Engineer: An aspartate sits beside an exposed leucine on a helix of our target, a transcriptional regulator with an XRE-family HTH domain from the Rhizobium/Agrobacterium group.

The target sequence is: MRPAPSEQSRQQNEHLRVSVGQWLRDRRTSLGLSQRELADLAGFEYYTFISQLETGRGRVPAERYESYAKALQVDSREFAMRMLQAYENSTYKLLFPSEAMSDLERRLRALEAQVGKA

The starting nanobody is: QVQLQESGGGLVQAGGSLRLSCTTSGFTSNNWRISWFRQAPGEEREFVGAILLKLNYPYYADSVKGRFTISRDNAKNTFYLQMNSLKTEDTAVYYCAAGKMGTGYSRDPDAYDYWGQGTQVTVSS

Predicted starting complex, target first:
């Protein structure tokens, strides 16, 4: 039995939140940060909210993007794009259509080939 | 044999500024959290702020955020607490402390293995 369209959208959104949550956890653990330390750095009163974010059970508040990105040593624009892609996927697709992203990838690969010849 | 020593305490008028120093020795890695705590008479030690050495990233208690700044002088093995816009409520003995990064809770004094002797800060009205 196929789920209703609204349920398919909910399941996709939950998958996106779980995926970005895993990315958040992997970044934190790679730096040796505890969830309590990350909560302090990113400005959260309760470290259990970090646990919820890392399991996909919430979203990083936009006012915390900069401090969260800094704590994880990730470029703030890259962090915001990942949050937008996970939390506001329809808006992300309008701002970064697949054709533009394919062109950017092609340009990056061309640059990498030039550096690699060195 | 990690050692910490505070200095720079004193008497200052409300609204004024003061800079405390924490001179350190004996660290063999960057896996340390260096924190400032303060204790008024009859009170428990209160977290003021911390810096994670590996990340060089300070963070603060809400009561001091925007007024206090933690910085580091690597050449002198010294951490500073710059205190601006001081209030009479900031009167306390200030301690620096060291604990292992990635363990414990940074706001919990029991998460710190090494402590300085303290330096008195008195803010008069």
């Amino acid at each position: 039995m196929r789920p209703a369209p609204s349920e398919q959208s909910r399941q996709q959104n939950e998958h996106l939140r779980v995926s970005v949550g895993q990315w958040l956890r992997d970044r934190r653990t790679s730096l040796g940060l505890s969830q309590r330390e990350l909560a302090d750095l990113a400005g959260f009163e309760y470290y259990t909210f970090i646990s919820q974010l890392e399991t996909g059970r919430g979203r990083v508040p936009a006012e915390r993007y900069e401090s969260y990105a800094k704590a994880l040593q990730v470029d703030s624009r890259e962090f915001a794009m990942r949050m937008l892609q996970a939390y506001e996927n329809s808006t992300y697709k309008l701002l970064f259509p697949s054709e533009a992203m394919s062109d950017l990838e092609r340009r990056l690969r061309a640059l990498e080939a030039q550096v690699g010849k060195a | 044999q990690v050692q910490l020593q505070e200095s720079g305490g004193g008497l200052v008028q409300a609204g004024g500024s003061l800079r405390l120093s924490c001179t350190t020795s004996g660290f063999t890695s960057n896996n340390w959290r260096i924190s400032w705590f303060r204790q008024a008479p009859g009170e428990e030690r209160e977290f003021v702020g911390a810096i994670l050495l590996k990340l060089n990233y300070p963070y603060y208690a809400d009561s001091v955020k925007g007024r206090f700044t933690i910085s580091r002088d690597n050449a002198k093995n010294t951490f500073y607490l710059q205190m601006n816009s001081l209030k009479t409520e900031d009167t306390a003995v200030y301690y620096c402390a060291a604990g292992k990064m990635g363990t414990g809770y940074s706001r919990d004094p029991d998460a710190y293995d090494y402590w300085g002797q303290g330096t008195q800060v008195t803010v008069s009205s």

How do they meet?

Analyst: That aspartate, Asp40, pairs with binder Ser106 and Arg107 in CDR3. Target Leu41 lies against CDR2, and target Glu37 forms a salt bridge with binder Arg33 in CDR1. Numbering is sequential along each chain. All structures are computed, and every effect comes from comparing predicted interfaces rather than from measurement.

Engineer: What does the first trial, Tyr57Leu/Gly102Val/Ser106Phe, do?

Analyst: Its predicted effect is negative. Binder Tyr57 touched target Leu41, Lys70 and Ala71, while Gly102 and Ser106 hydrogen-bonded to target Glu37 and Asp40 respectively. The variant cannot be placed reliably, and no single substitution can be blamed.

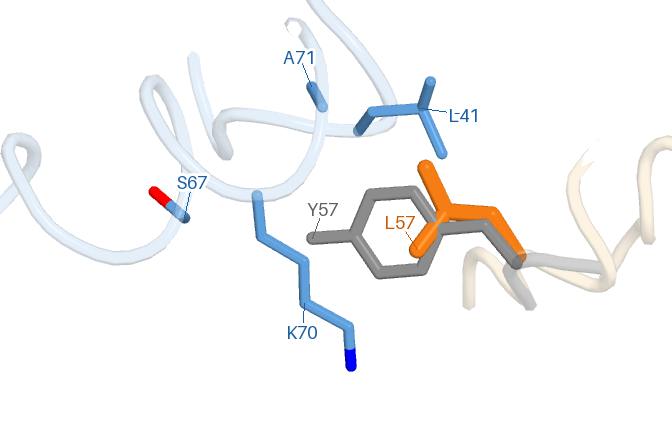
Tyr57Leu overlaid on the earlier pose, with the old side chain gray, the new one orange, and target Leu41, Ser67, Lys70 and Ala71 blue. Each close-up shows one of several predicted models, with close polar atoms joined by dashes; a bond that most other predictions lack is treated as absent in the text.

Engineer: And Leu55Val/Ser106Lys/Arg107Lys?

Analyst: The prediction is negative. Binder Leu55, in CDR2, rested against target Leu33 and Gln73, and the other substitutions replace both polar partners of target Asp40. The new arrangement is uncertain.

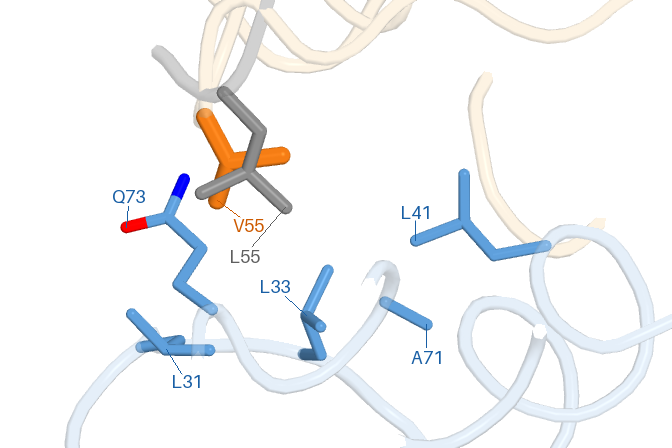
Leu55Val near target Leu31, Leu33 and Gln73.

Engineer: What about Gly104Ile in CDR3?

Analyst: It has a negative predicted effect. The glycine only grazed target Ser34 and Arg36, and no dependable pose emerges with isoleucine. The loop may need glycine's backbone freedom.

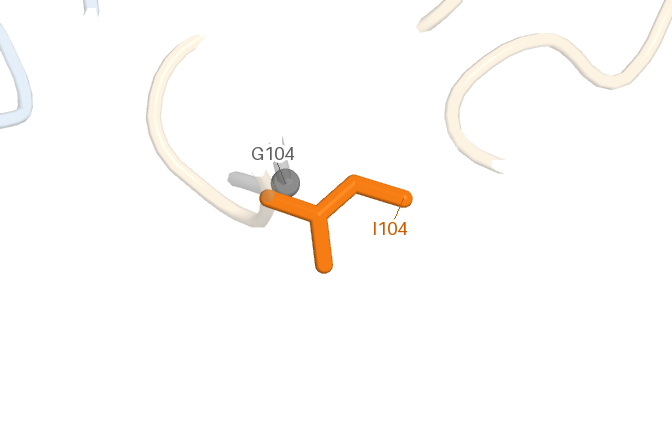
Gly104Ile overlaid on the earlier pose, with no target residue nearby.

Engineer: How does Pro58Thr in CDR2 fare?

Analyst: The effect is predicted to be negative. The proline had no lasting target contact and the variant's placement is unclear, so contacts offer no explanation.

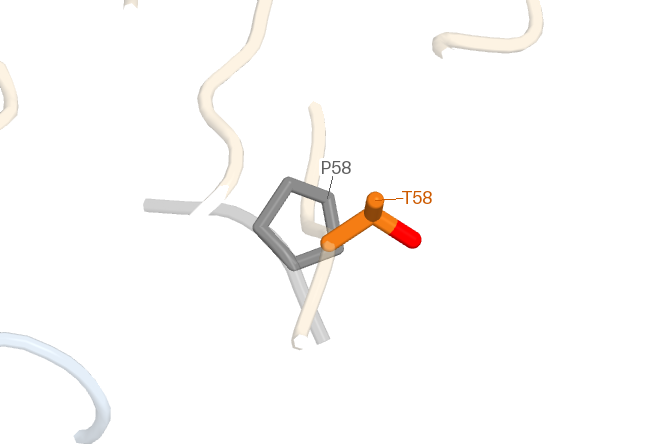
Pro58Thr, with no target residue close enough to draw.

Engineer: And Lys54Met/Tyr57Val/Met101Tyr?

Analyst: Negative in the prediction, so the starting design remains the parent sequence. Binder Lys54 brushed target Leu31, Met101 lay against target Leu33, and Tyr57 covered target Leu41. Their replacements have no trustworthy pose.

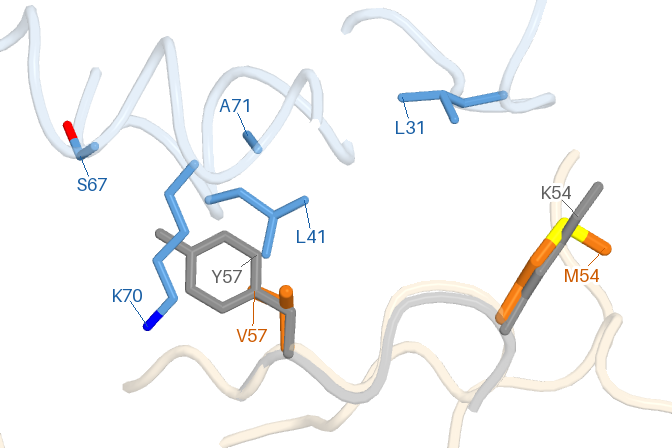
Tyr57Val and Lys54Met overlaid on the earlier pose, near target Leu31, Leu41 and Lys70.

Engineer: What comes of Arg33Lys/Tyr105Ser/Ser106Val?

Analyst: A large positive predicted effect, and this becomes the parent sequence. Binder Lys33 keeps the salt bridge to target Glu37. Position 105 trades packing against target Arg36 for a hydrogen bond to target Asp40. Binder Val106 nestles against target Glu37 and Asp40, bonding to the latter through its backbone.

Elsewhere, binder Lys54, Leu55 and Gly104 gain contacts with target Leu31, Gln73 and Ser34 respectively, while binder Arg107 loses its salt bridge. The loops may seat better overall, but no substitution earns the credit alone.

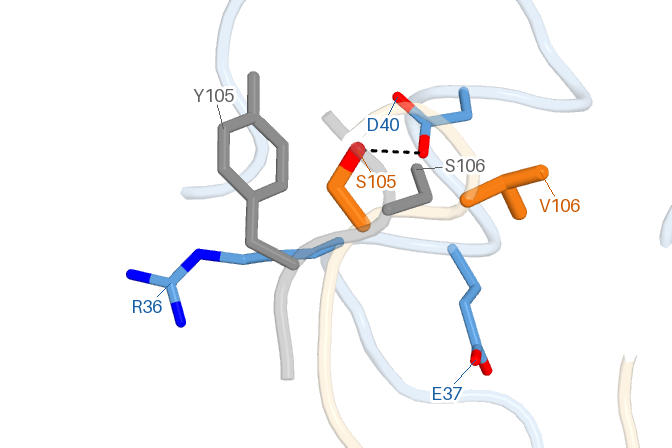
Ser106Val and Tyr105Ser beside target Arg36, Glu37 and Asp40.

Engineer: From there, what about Leu52Arg/Tyr59Asn/Gly104His?

Analyst: The predicted effect is strongly negative. Binder Leu52 and Tyr59 covered target Leu41, and the Gly104 backbone bonded to target Ser34. Polar replacements may suit that leucine poorly, though the variant's pose is unresolved.

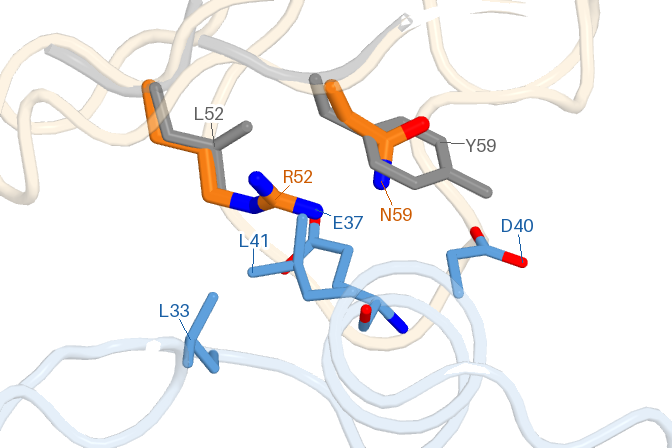
Leu52Arg and Tyr59Asn overlaid on the earlier pose, near target Leu33, Glu37, Asp40 and Leu41.

Engineer: And Thr28Ile/Met101Arg/Asp108Arg?

Analyst: The prediction is neutral, so these are not kept. Binder Arg101 still touches target Leu33 and adds contact with target Gly32 and a bond to the target Leu31 backbone. Binder positions 28 and 108 make no steady contact, and gains elsewhere come with losses.

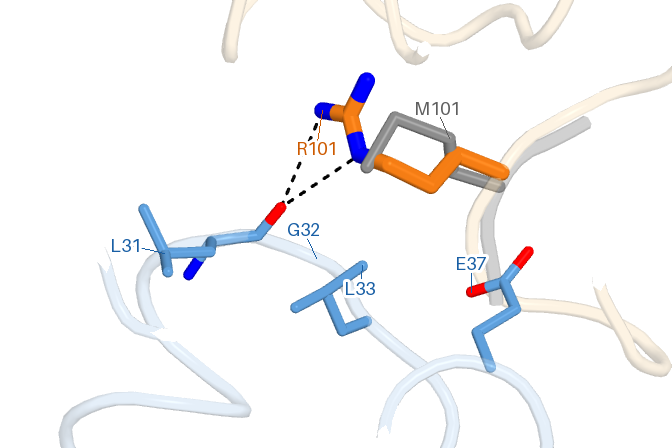
Met101Arg beside target Leu31, Gly32 and Leu33.

Engineer: What does Lys54Tyr do?

Analyst: It has a large negative predicted effect. In the parent sequence, this lysine lies along target Leu31 and bonds to the backbone of target Ser30. Tyrosine yields no reliable pose, perhaps because a rigid ring cannot mimic that flexible reach.

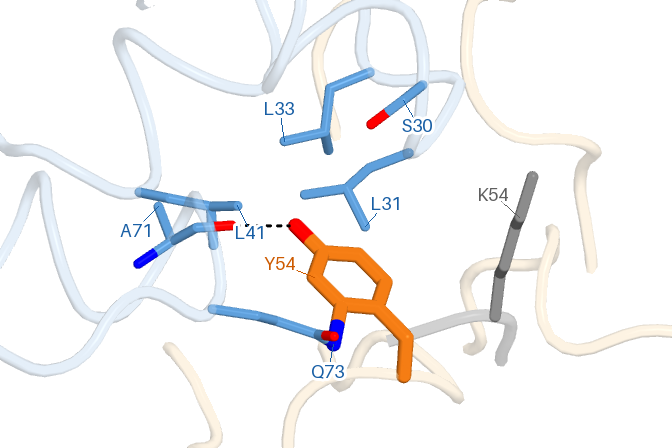
Lys54Tyr near target Ser30, Leu31 and Leu33.

Engineer: And Pro58Thr on the current parent sequence?

Analyst: Here the predicted effect is positive, and it is carried forward. Neither residue steadily touches the target, so contacts do not explain it. Since it was unfavorable earlier, its effect seems to depend on the surrounding sequence.

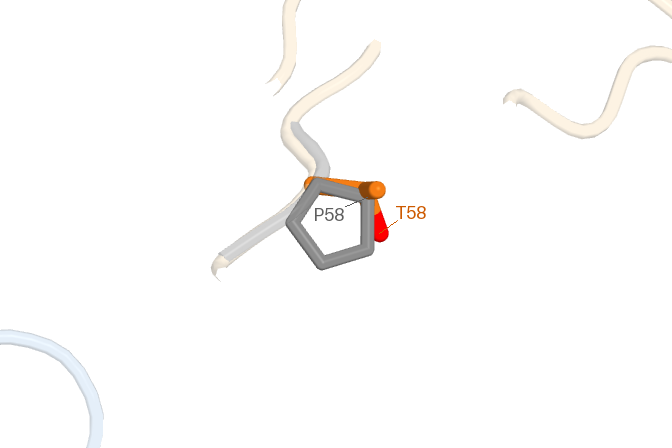
Pro58Thr, with no target residue within drawing range.

Engineer: How about Tyr57Phe?

Analyst: Essentially no change is predicted, and tyrosine stays. Phenylalanine keeps contact with target Leu41 and Lys70 and adds Ala71, suggesting the hydroxyl is dispensable.

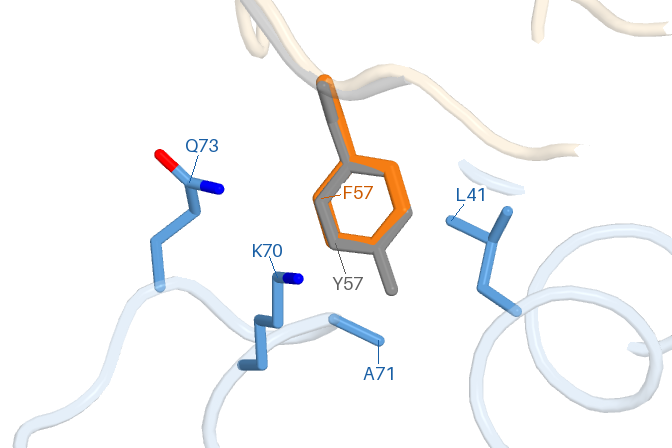
Tyr57Phe beside target Leu41, Lys70 and Ala71.

Engineer: What happens with Leu55Ile/Ser105Tyr/Val106Ser?

Analyst: The prediction is sharply negative. Binder Leu55 met target Leu33 and Gln73, Ser105 now rested on target Arg36, and Val106 on target Glu37 and Asp40. The variant has no settled pose. Reverting the CDR3 pair may be costly, but the isoleucine could also be responsible.

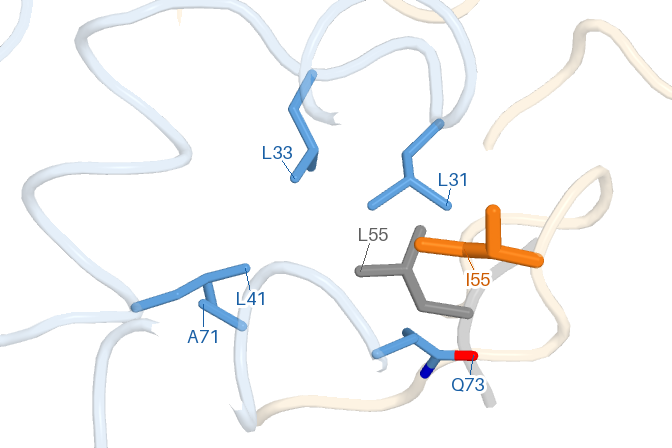
Leu55Ile near target Leu31, Leu33 and Gln73.

Engineer: And Trp32Tyr/Lys33Arg/Val106Ile?

Analyst: The predicted effect is neutral, leaving the parent sequence unchanged. Binder position 32 has no steady contact either way, and Arg33 preserves the bridge to target Glu37. Binder Ile106 keeps valine's contacts and also reaches target Leu41. These conservative swaps appear tolerated together.

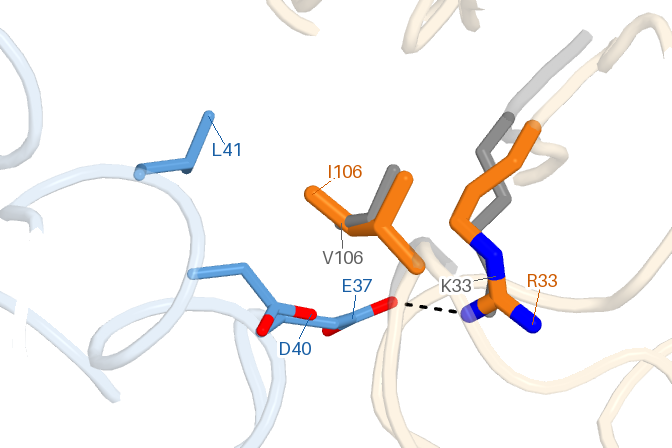
Val106Ile and Lys33Arg beside target Glu37, Asp40 and Leu41.

Engineer: What about Ser105Lys?

Analyst: Its predicted effect is strongly negative. Lysine keeps the contact with target Arg36 and even adds a salt bridge to target Asp40, while binder Lys54 leaves target Leu31. Crowding or repulsion near the arginine may outweigh the new bridge.

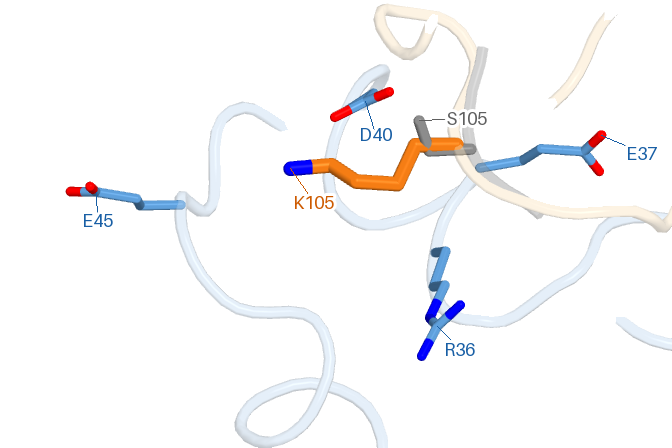
Ser105Lys near target Arg36, Glu37 and Asp40.

Engineer: And Tyr57Leu by itself?

Analyst: That comes out negative in the prediction. Leucine still touches target Leu41 and Lys70, but binder Tyr59 loses its bond to the target Asp40 backbone, and binder Lys54 its contact with target Leu31. With phenylalanine tolerated, an aromatic ring seems to help position CDR2.

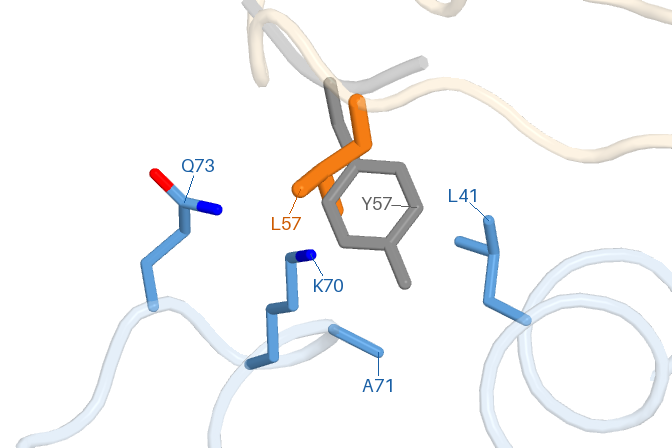
Tyr57Leu beside target Leu41, Lys70 and Ala71.

Engineer: How does Lys33Tyr/Leu55Asn/Thr103Ser fare?

Analyst: A large negative effect is predicted. It removes the charge facing target Glu37 and makes the partner of target Leu33 polar, either of which could hurt. Binder Thr103 only skimmed target Ser34 and Glu37. The new contacts cannot be assigned.

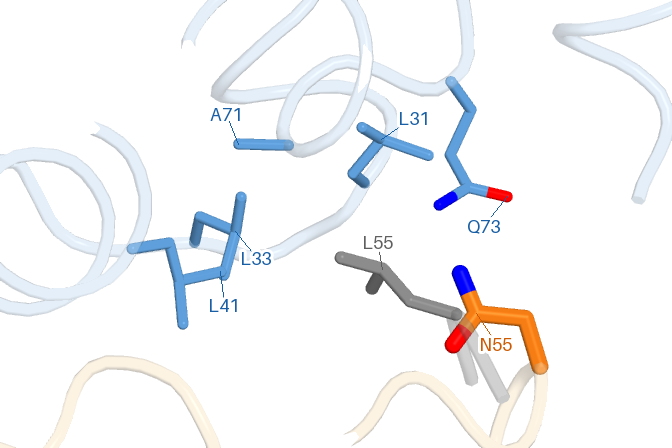
Leu55Asn overlaid on the earlier pose, near target Leu31, Leu33 and Gln73.

Engineer: What does Tyr59Trp do?

Analyst: The predicted effect is negative and large. Tryptophan still lies against target Asp40 and Leu41 but lacks tyrosine's hydrogen bond to the Asp40 backbone, and binder Lys54 slips off target Leu31. The missing hydroxyl or the extra bulk may be the cause.

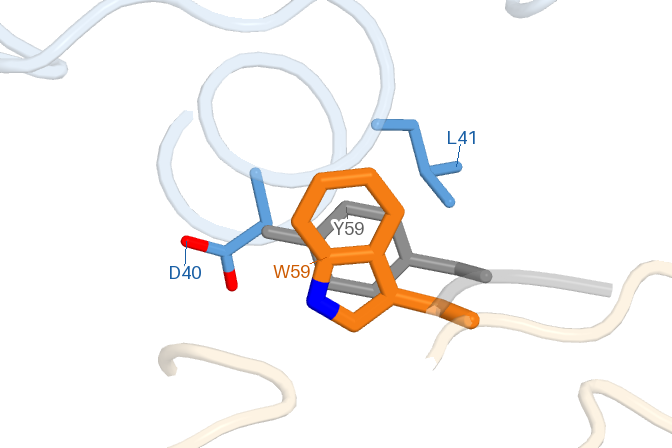
Tyr59Trp beside target Asp40 and Leu41.

Engineer: And Gly104Gln/Ser105Asp/Val106Lys?

Analyst: Strongly negative, by the prediction. This stretch bonded to target Ser34 and fitted against target Arg36, Glu37 and Asp40. No credible pose remains, possibly because larger polar side chains prevent that close approach.

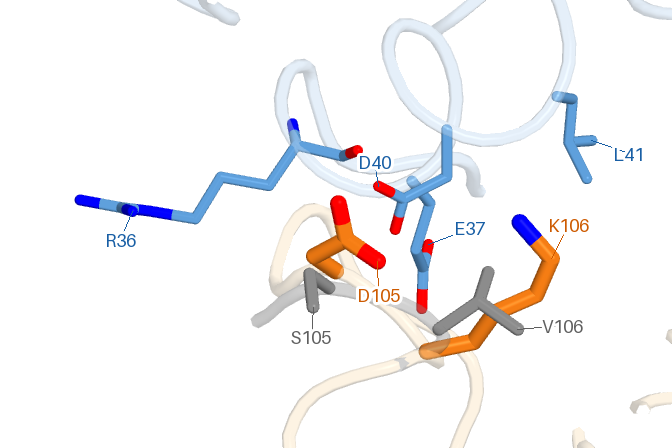
Val106Lys and Ser105Asp overlaid on the earlier pose, near target Arg36, Glu37 and Asp40.

Engineer: Which design comes out best?

Analyst: The one carrying Arg33Lys/Pro58Thr/Tyr105Ser/Ser106Val. Its predicted effect relative to the start is strongly positive, though the modelled interface is only moderately confident.

Its sequence is: QVQLQESGGGLVQAGGSLRLSCTTSGFTSNNWKISWFRQAPGEEREFVGAILLKLNYTYYADSVKGRFTISRDNAKNTFYLQMNSLKTEDTAVYYCAAGKMGTGSVRDPDAYDYWGQGTQVTVSS

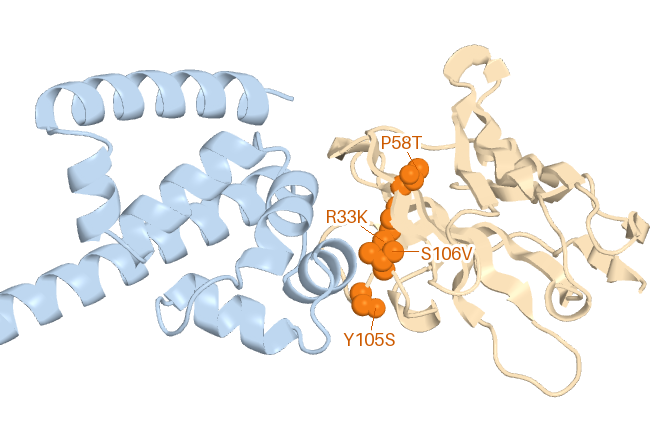
The final complex, with the target pale blue, the binder pale orange and the changed side chains as orange spheres.

Engineer: So what does this target want from a binder?

Analyst: The predictions favor lysine or arginine at binder position 33, facing target Glu37. Along target Ser34 to Asp40, they favor a compact CDR3, with glycine at 104, serine at 105 and valine or isoleucine at 106, although the evidence for 33 and 106 comes only from combined substitutions.

In CDR2, they favor Lys54 reaching target Ser30 and Leu31, Leu55 against target Leu33, an aromatic ring at 57 over target Leu41, and Tyr59 bonding to the target Asp40 backbone. Binder Thr58 helps only in the later background.

They argue against enlarging binder Gly104, or placing tyrosine at 54, leucine at 57, tryptophan at 59 or lysine at 105, even though that lysine adds a salt bridge.